An arginine on a strand of PCu(A)C, a copper chaperone from Sphingomonadales, marks this target site, offering a positive charge beside a patch of methionine and valine. The starting design is an 81-residue helical minibinder. Every structure and binding effect described here is a computed prediction, not a measurement.

Target: MAFGLAGCGEQPTEAEAKPVGPAGISAGNGRVMLSAVSGNPAAAYFDVTNAGDHDWMIRAASVQGAKGATMHVTQDGAMQETLQVMVKGGETVKFEPGGLHLMVDGLPDTAKAGTKTDVTLTFVGGDKVTFPAEIRAAGDER

Starting binder: QSDEERLEKLLMGLEARVLKMLKKMKASGEQAEFADKVLKNYRENSKEKKNMKESIEILEKVAKADEDEFIIFWKELAKAQ

That arginine is the target's Arg59, which meets binder Leu19 from helix 1 and Asp36 from helix 2. Each variant is compared with its parent, the best design so far, and its edits carry forward only if it becomes the new parent.

## Variant 1: M12F, A16Q

In helix 1, binder Met12 rests against target Asp55, Met57 and Met86, while Ala16 grazes target Gln84. Introduced into the binder, M12F and A16Q compromise the predicted affinity. No reliable pose emerges. A rigid ring may fit less well than flexible methionine, or glutamine may need too much room.

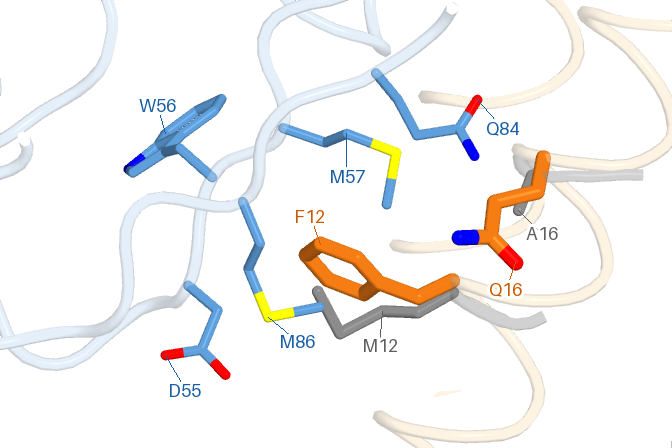
M12F and A16Q, with old side chains gray and new ones orange, near target Asp55, Met57, Gln84 and Met86 in blue. Each close-up shows one of several predicted models, with close polar atoms joined by dashes; the discussion ignores those that don't recur across predictions.

## Variant 2: A16I, E33I

Binder Ala16 brushes target Gln84, and Glu33 in helix 2 just reaches target Arg59. With A16I and E33I in place, predicted binding is far weaker than for the parent. The binder's placement is uncertain, but crowding at position 16 or lost negative charge near the arginine could be responsible.

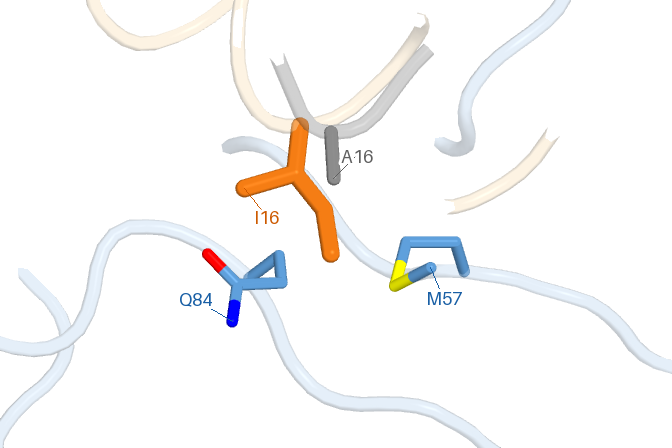
A16I beside target Met57 and Gln84.

## Variant 3: K23L, K40R

Binder Lys23 in helix 1 forms a salt bridge with target Glu81 and leans on Leu83; binder Lys40 in helix 2 skims target Gly125 and Asp127. If the binder acquires K23L and K40R, the complex is expected to be much less stable. Without a dependable pose, contacts cannot explain the loss or assign it to either edit.

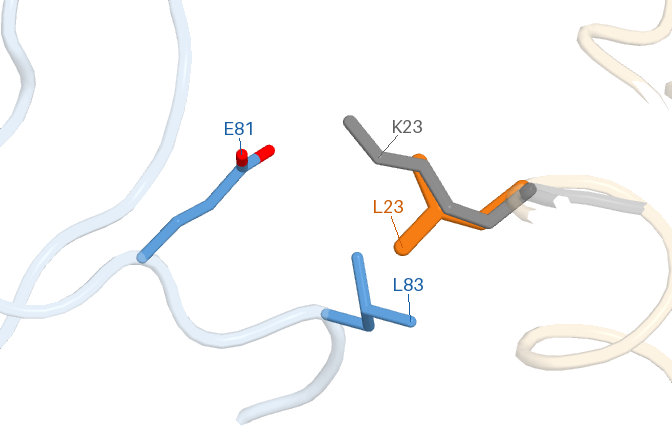
K23L, overlaid on the parent's pose, near target Glu81 and Leu83.

## Variant 4: G29E, I71K

Neither binder Gly29 in helix 2 nor Ile71 in helix 4 keeps contact with the target. In the G29E and I71K variant, predicted recognition improves, making it the new parent.

The pose shifts, and Glu29 forms a salt bridge with target Arg59 while Lys71 stays unengaged. Binder Arg43 now meets target His54, and binder Glu8 approaches the like charge of target Asp55. The new salt bridge plausibly drives the gain, although the edits are not tested separately.

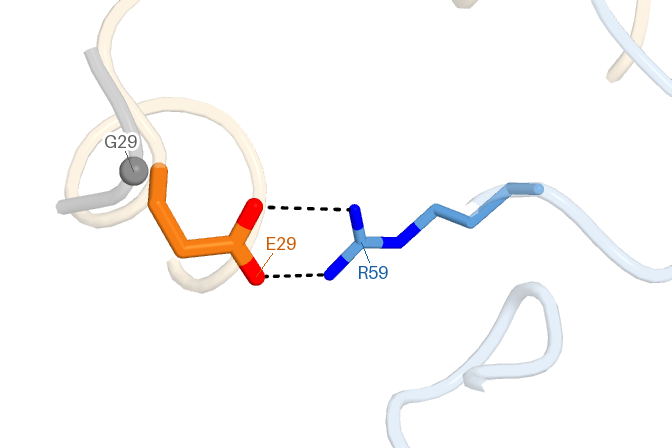
G29E beside target Arg59.

## Variant 5: A32L, D36N

In helix 2, binder Ala32 grazes target Arg59. Binder Asp36 nestles against target Arg59, Gly125 and Gly126, forming a salt bridge with the arginine and a hydrogen bond to the Gly125 backbone. A32L and D36N leave the modelled hold on the target much looser, with no trustworthy pose. Asparagine keeps aspartate's shape without its charge, which may be costly; leucine could also crowd the arginine.

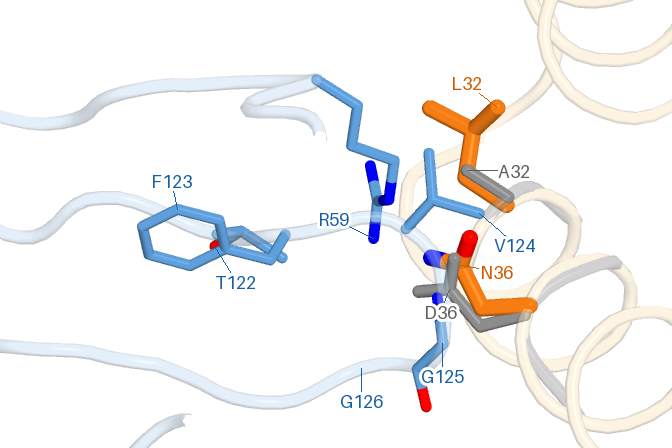
D36N and A32L, overlaid on the parent's pose, near target Arg59, Gly125 and Gly126.

## Variant 6: E15Q, L19E

Binder Glu15 and Leu19 in helix 1 both lie against target Val124, and the leucine also meets target Arg59. Once E15Q and L19E are introduced, the design is predicted to bind far more weakly. Its position is unresolved. Burying a carboxylate against valine probably costs more than attraction to the arginine repays, though E15Q may contribute.

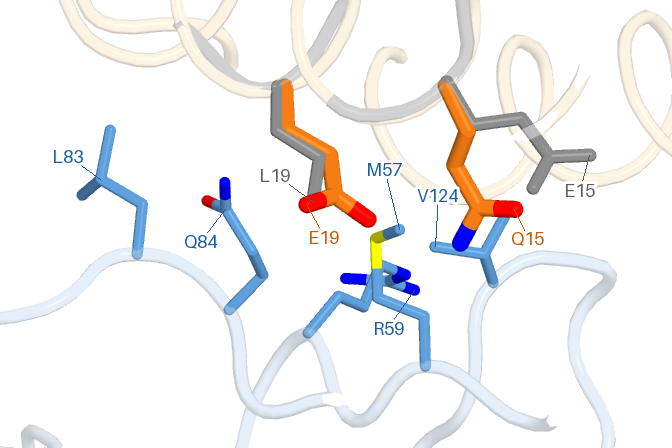
L19E and E15Q, overlaid on the parent's pose, near target Met57, Arg59 and Val124.

## Variant 7: M12L, D36K

In this parent, binder Met12 touches target Asp55 and Met57, while binder Asp36 pairs with target Arg59. Together, M12L and D36K give a severely compromised predicted affinity. No clear pose results. Lysine would set a positive charge against the arginine, a likely penalty that cannot be separated from the effect of leucine.

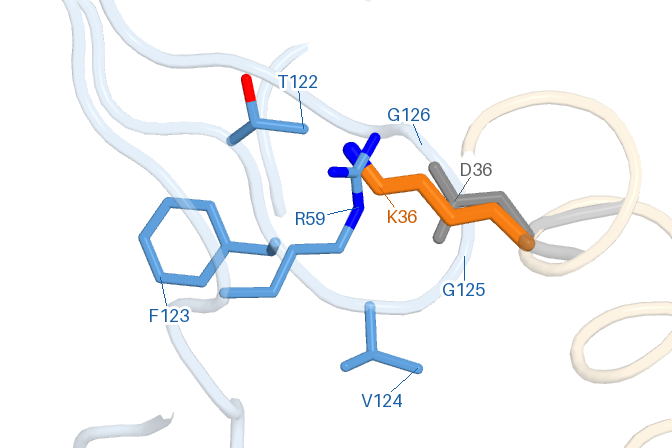
D36K, overlaid on the parent's pose, near target Arg59, Gly125 and Gly126.

## Variant 8: L19Y, A32E

Binder Leu19 sits against target Arg59 and Val124, and binder Ala32 just reaches that arginine. With L19Y and A32E in place, computed binding is weaker than for the parent.

Tyr19 keeps the leucine's partners, and Glu32 forms a salt bridge with Arg59. However, the pose shifts: binder Lys23 and Glu29 lose their salt bridges, and binder Arg43 leaves target His54. The new charge pair appears not to repay these losses.

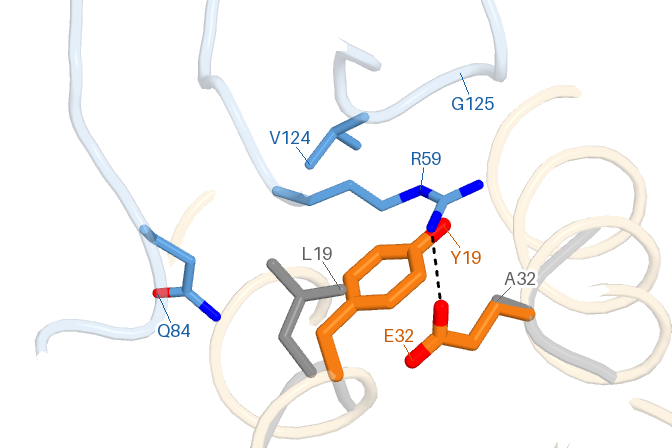
L19Y and A32E near target Arg59 and Val124, with the parent overlaid on the new pose.

## Variant 9: A32V, A78K

Binder Ala32 lightly touches target Arg59, whereas Ala78 in helix 4 has no lasting target contact. Assuming the binder acquires A32V and A78K, the complex is predicted to be far less stable. Val32 presses on the arginine, the pose moves, and binder Glu29 loses its salt bridge. Added bulk may disrupt that pairing, although Lys78, still without a steady partner, could act indirectly.

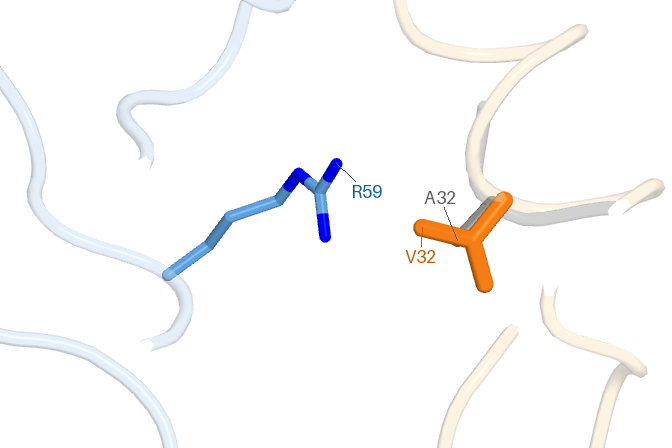
A32V beside target Arg59, with the parent overlaid on the new pose.

## Variant 10: K40Y, R43V

Along helix 2, binder Lys40 brushes target Gly125 and Asp127, and binder Arg43 rests on target His54. In the K40Y and R43V variant, predicted recognition is much poorer than in the parent. The binding geometry is uncertain. Valine may be too short to reach the histidine, and tyrosine removes a potentially useful positive charge near Asp127.

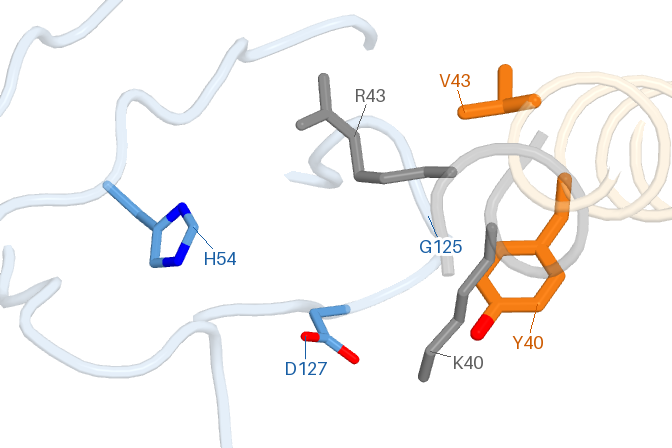
K40Y and R43V near target His54, Gly125 and Asp127.

## Variant 11: K23N, N45Y

Binder Lys23 pairs with target Glu81 and touches Leu83, while binder Asn45 in helix 2 has no regular target partner. K23N and N45Y leave the predicted hold tighter, and both pass into the new parent.

Asn23 gives up the salt bridge but stays against Leu83, and Tyr45 makes no steady contact. Binder Leu19 now also reaches target Gln84. The shorter residue at 23 may let helix 1 settle better, though an indirect effect of the tyrosine is possible.

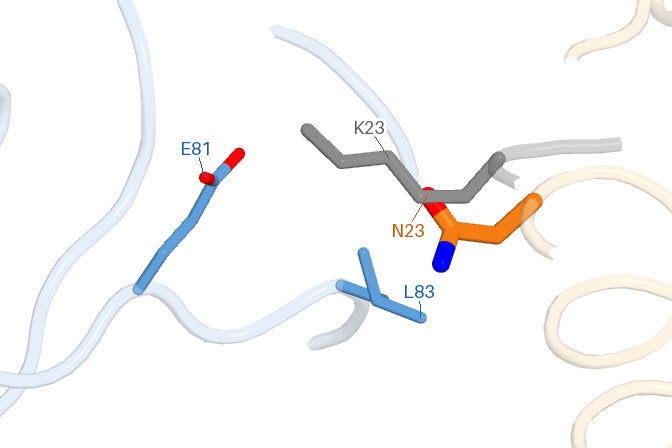
K23N beside target Glu81 and Leu83.

## Variant 12: D36L, K40T

Binder Asp36 links target Arg59 and the Gly125 backbone. In this parent, binder Lys40 lies on Gly125 and forms a salt bridge with target Asp127. Once D36L and K40T are introduced, the design becomes a far weaker predicted binder. No settled pose appears. Neither replacement can form a salt bridge, and leucine's side chain cannot hydrogen-bond, which probably explains the decline.

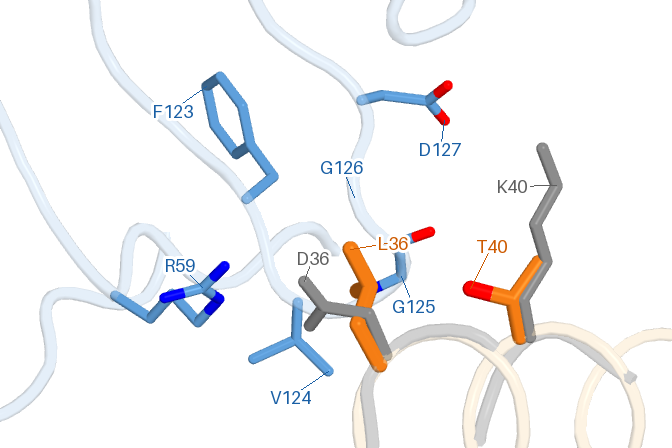
D36L and K40T, overlaid on the parent's pose, near target Arg59, Gly125 and Asp127.

## Variant 13: E29Y, K47Y

Binder Glu29 pairs with target Arg59, and Lys47, farther along helix 2, skims target His54. Introduced together, E29Y and K47Y sharply reduce the computed affinity. The binder cannot be placed reliably. Losing the acid at 29 is a plausible cause, consistent with the gain in variant 4, but Tyr47 may share the blame.

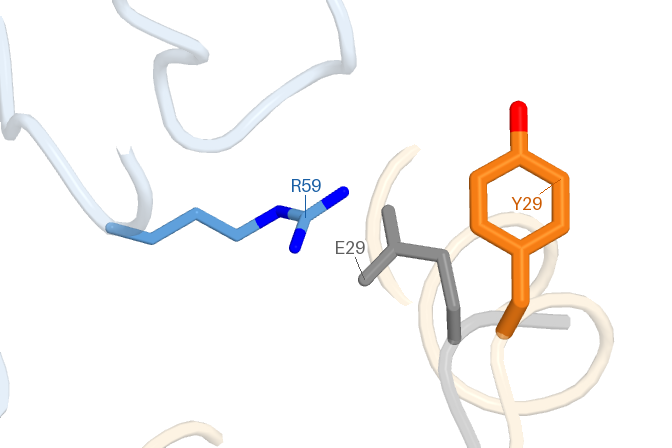
E29Y, overlaid on the parent's pose, beside target Arg59.

## Variant 14: E8Y, E33Y

Binder Glu8 in helix 1 lies near the similarly charged target Asp55, and binder Glu33 grazes target Arg59. With E8Y and E33Y in place, predicted binding is much weaker, and no convincing pose emerges. Any relief from repulsion seems outweighed, perhaps by the bulky rings or by reduced negative charge around the arginine.

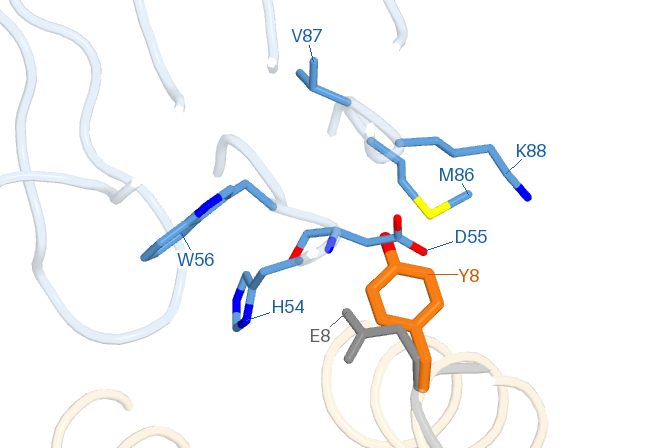
E8Y, overlaid on the parent's pose, near target His54, Asp55 and Met86.

## Variant 15: L19Y, D36L

Binder Leu19 now contacts target Met57, Arg59, Gln84 and Val124, while binder Asp36 holds the arginine and the target's Gly125 backbone. Should the binder acquire L19Y and D36L, the complex is expected to be far less stable. Its arrangement is unresolved. Losing the aspartate's polar bonds is a likely cause, and tyrosine may fit the leucine's space poorly.

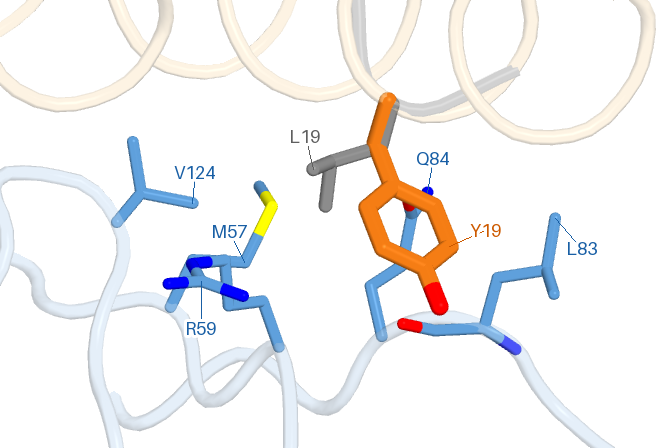
L19Y, overlaid on the parent's pose, near target Met57, Arg59, Gln84 and Val124.

## Variant 16: K20Q, K71I

Binder Lys20 in helix 1 brushes target Leu83, and Lys71 in helix 4 has no steady target contact. In the K20Q and K71I variant, predicted recognition improves, so it becomes the parent. Gln20 touches Leu83 just as lightly, and the restored Ile71 remains unengaged. The contacts do not explain this gain.

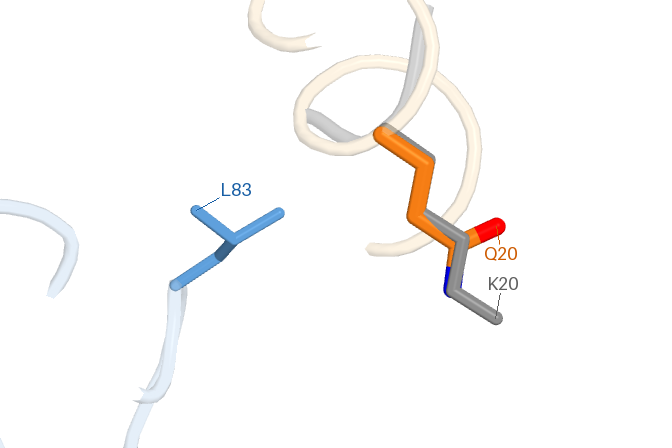
K20Q beside target Leu83.

## Variant 17: N23L, D36N

Binder Asn23 rests on target Leu83, and binder Asp36 retains its bonds to target Arg59 and Gly125. N23L and D36N leave the modelled hold far looser than the parent's, with no dependable pose. Neutralizing position 36 is again a likely cause, although leucine at 23 also accompanies the large loss in variant 3.

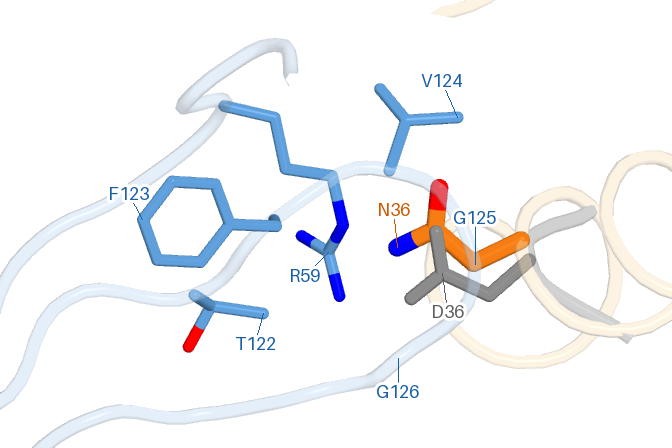
D36N, overlaid on the parent's pose, near target Arg59, Gly125 and Gly126.

## What this target wants

Variant 16 is the best design, with far better predicted binding than the start, from which it differs by K20Q, K23N, G29E and N45Y.

Final binder: QSDEERLEKLLMGLEARVLQMLNKMKASEEQAEFADKVLKNYREYSKEKKNMKESIEILEKVAKADEDEFIIFWKELAKAQ

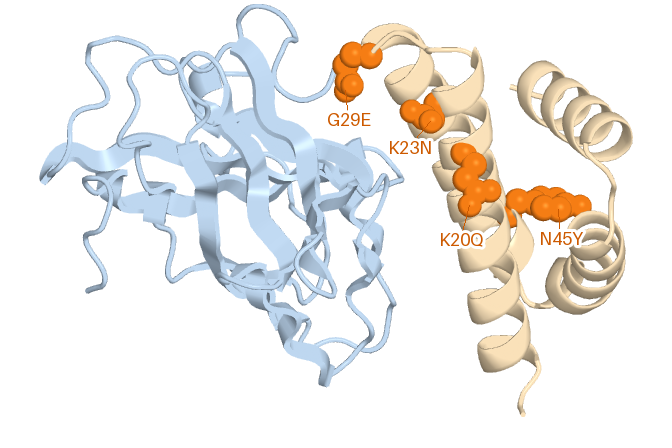
The final complex, with the target pale blue, the binder pale orange and side chains that differ from the start as orange spheres.

The predictions favor acids at binder positions 29 and 36, both pairing with target Arg59, with Asp36 also bonding to the target's Gly125 backbone. They favor nonpolar Met12 and Leu19 on the binder, which together with Glu15, Ala16 and Leu39 cover the target's Met57, Met86 and Val124 patch. Nearby, the preferred design puts a short, polar Asn23 against target Leu83 and a long Arg43 in a hydrogen bond with target His54.

Because the edits come in pairs, preferences at single positions remain inferences. The predictions favor keeping binder positions 16 and 32 small and retaining Glu8, Glu33 and Lys40. They argue against charged or aromatic residues at 19, against leucine at 23 and, most consistently, against removing the negative charge at 36.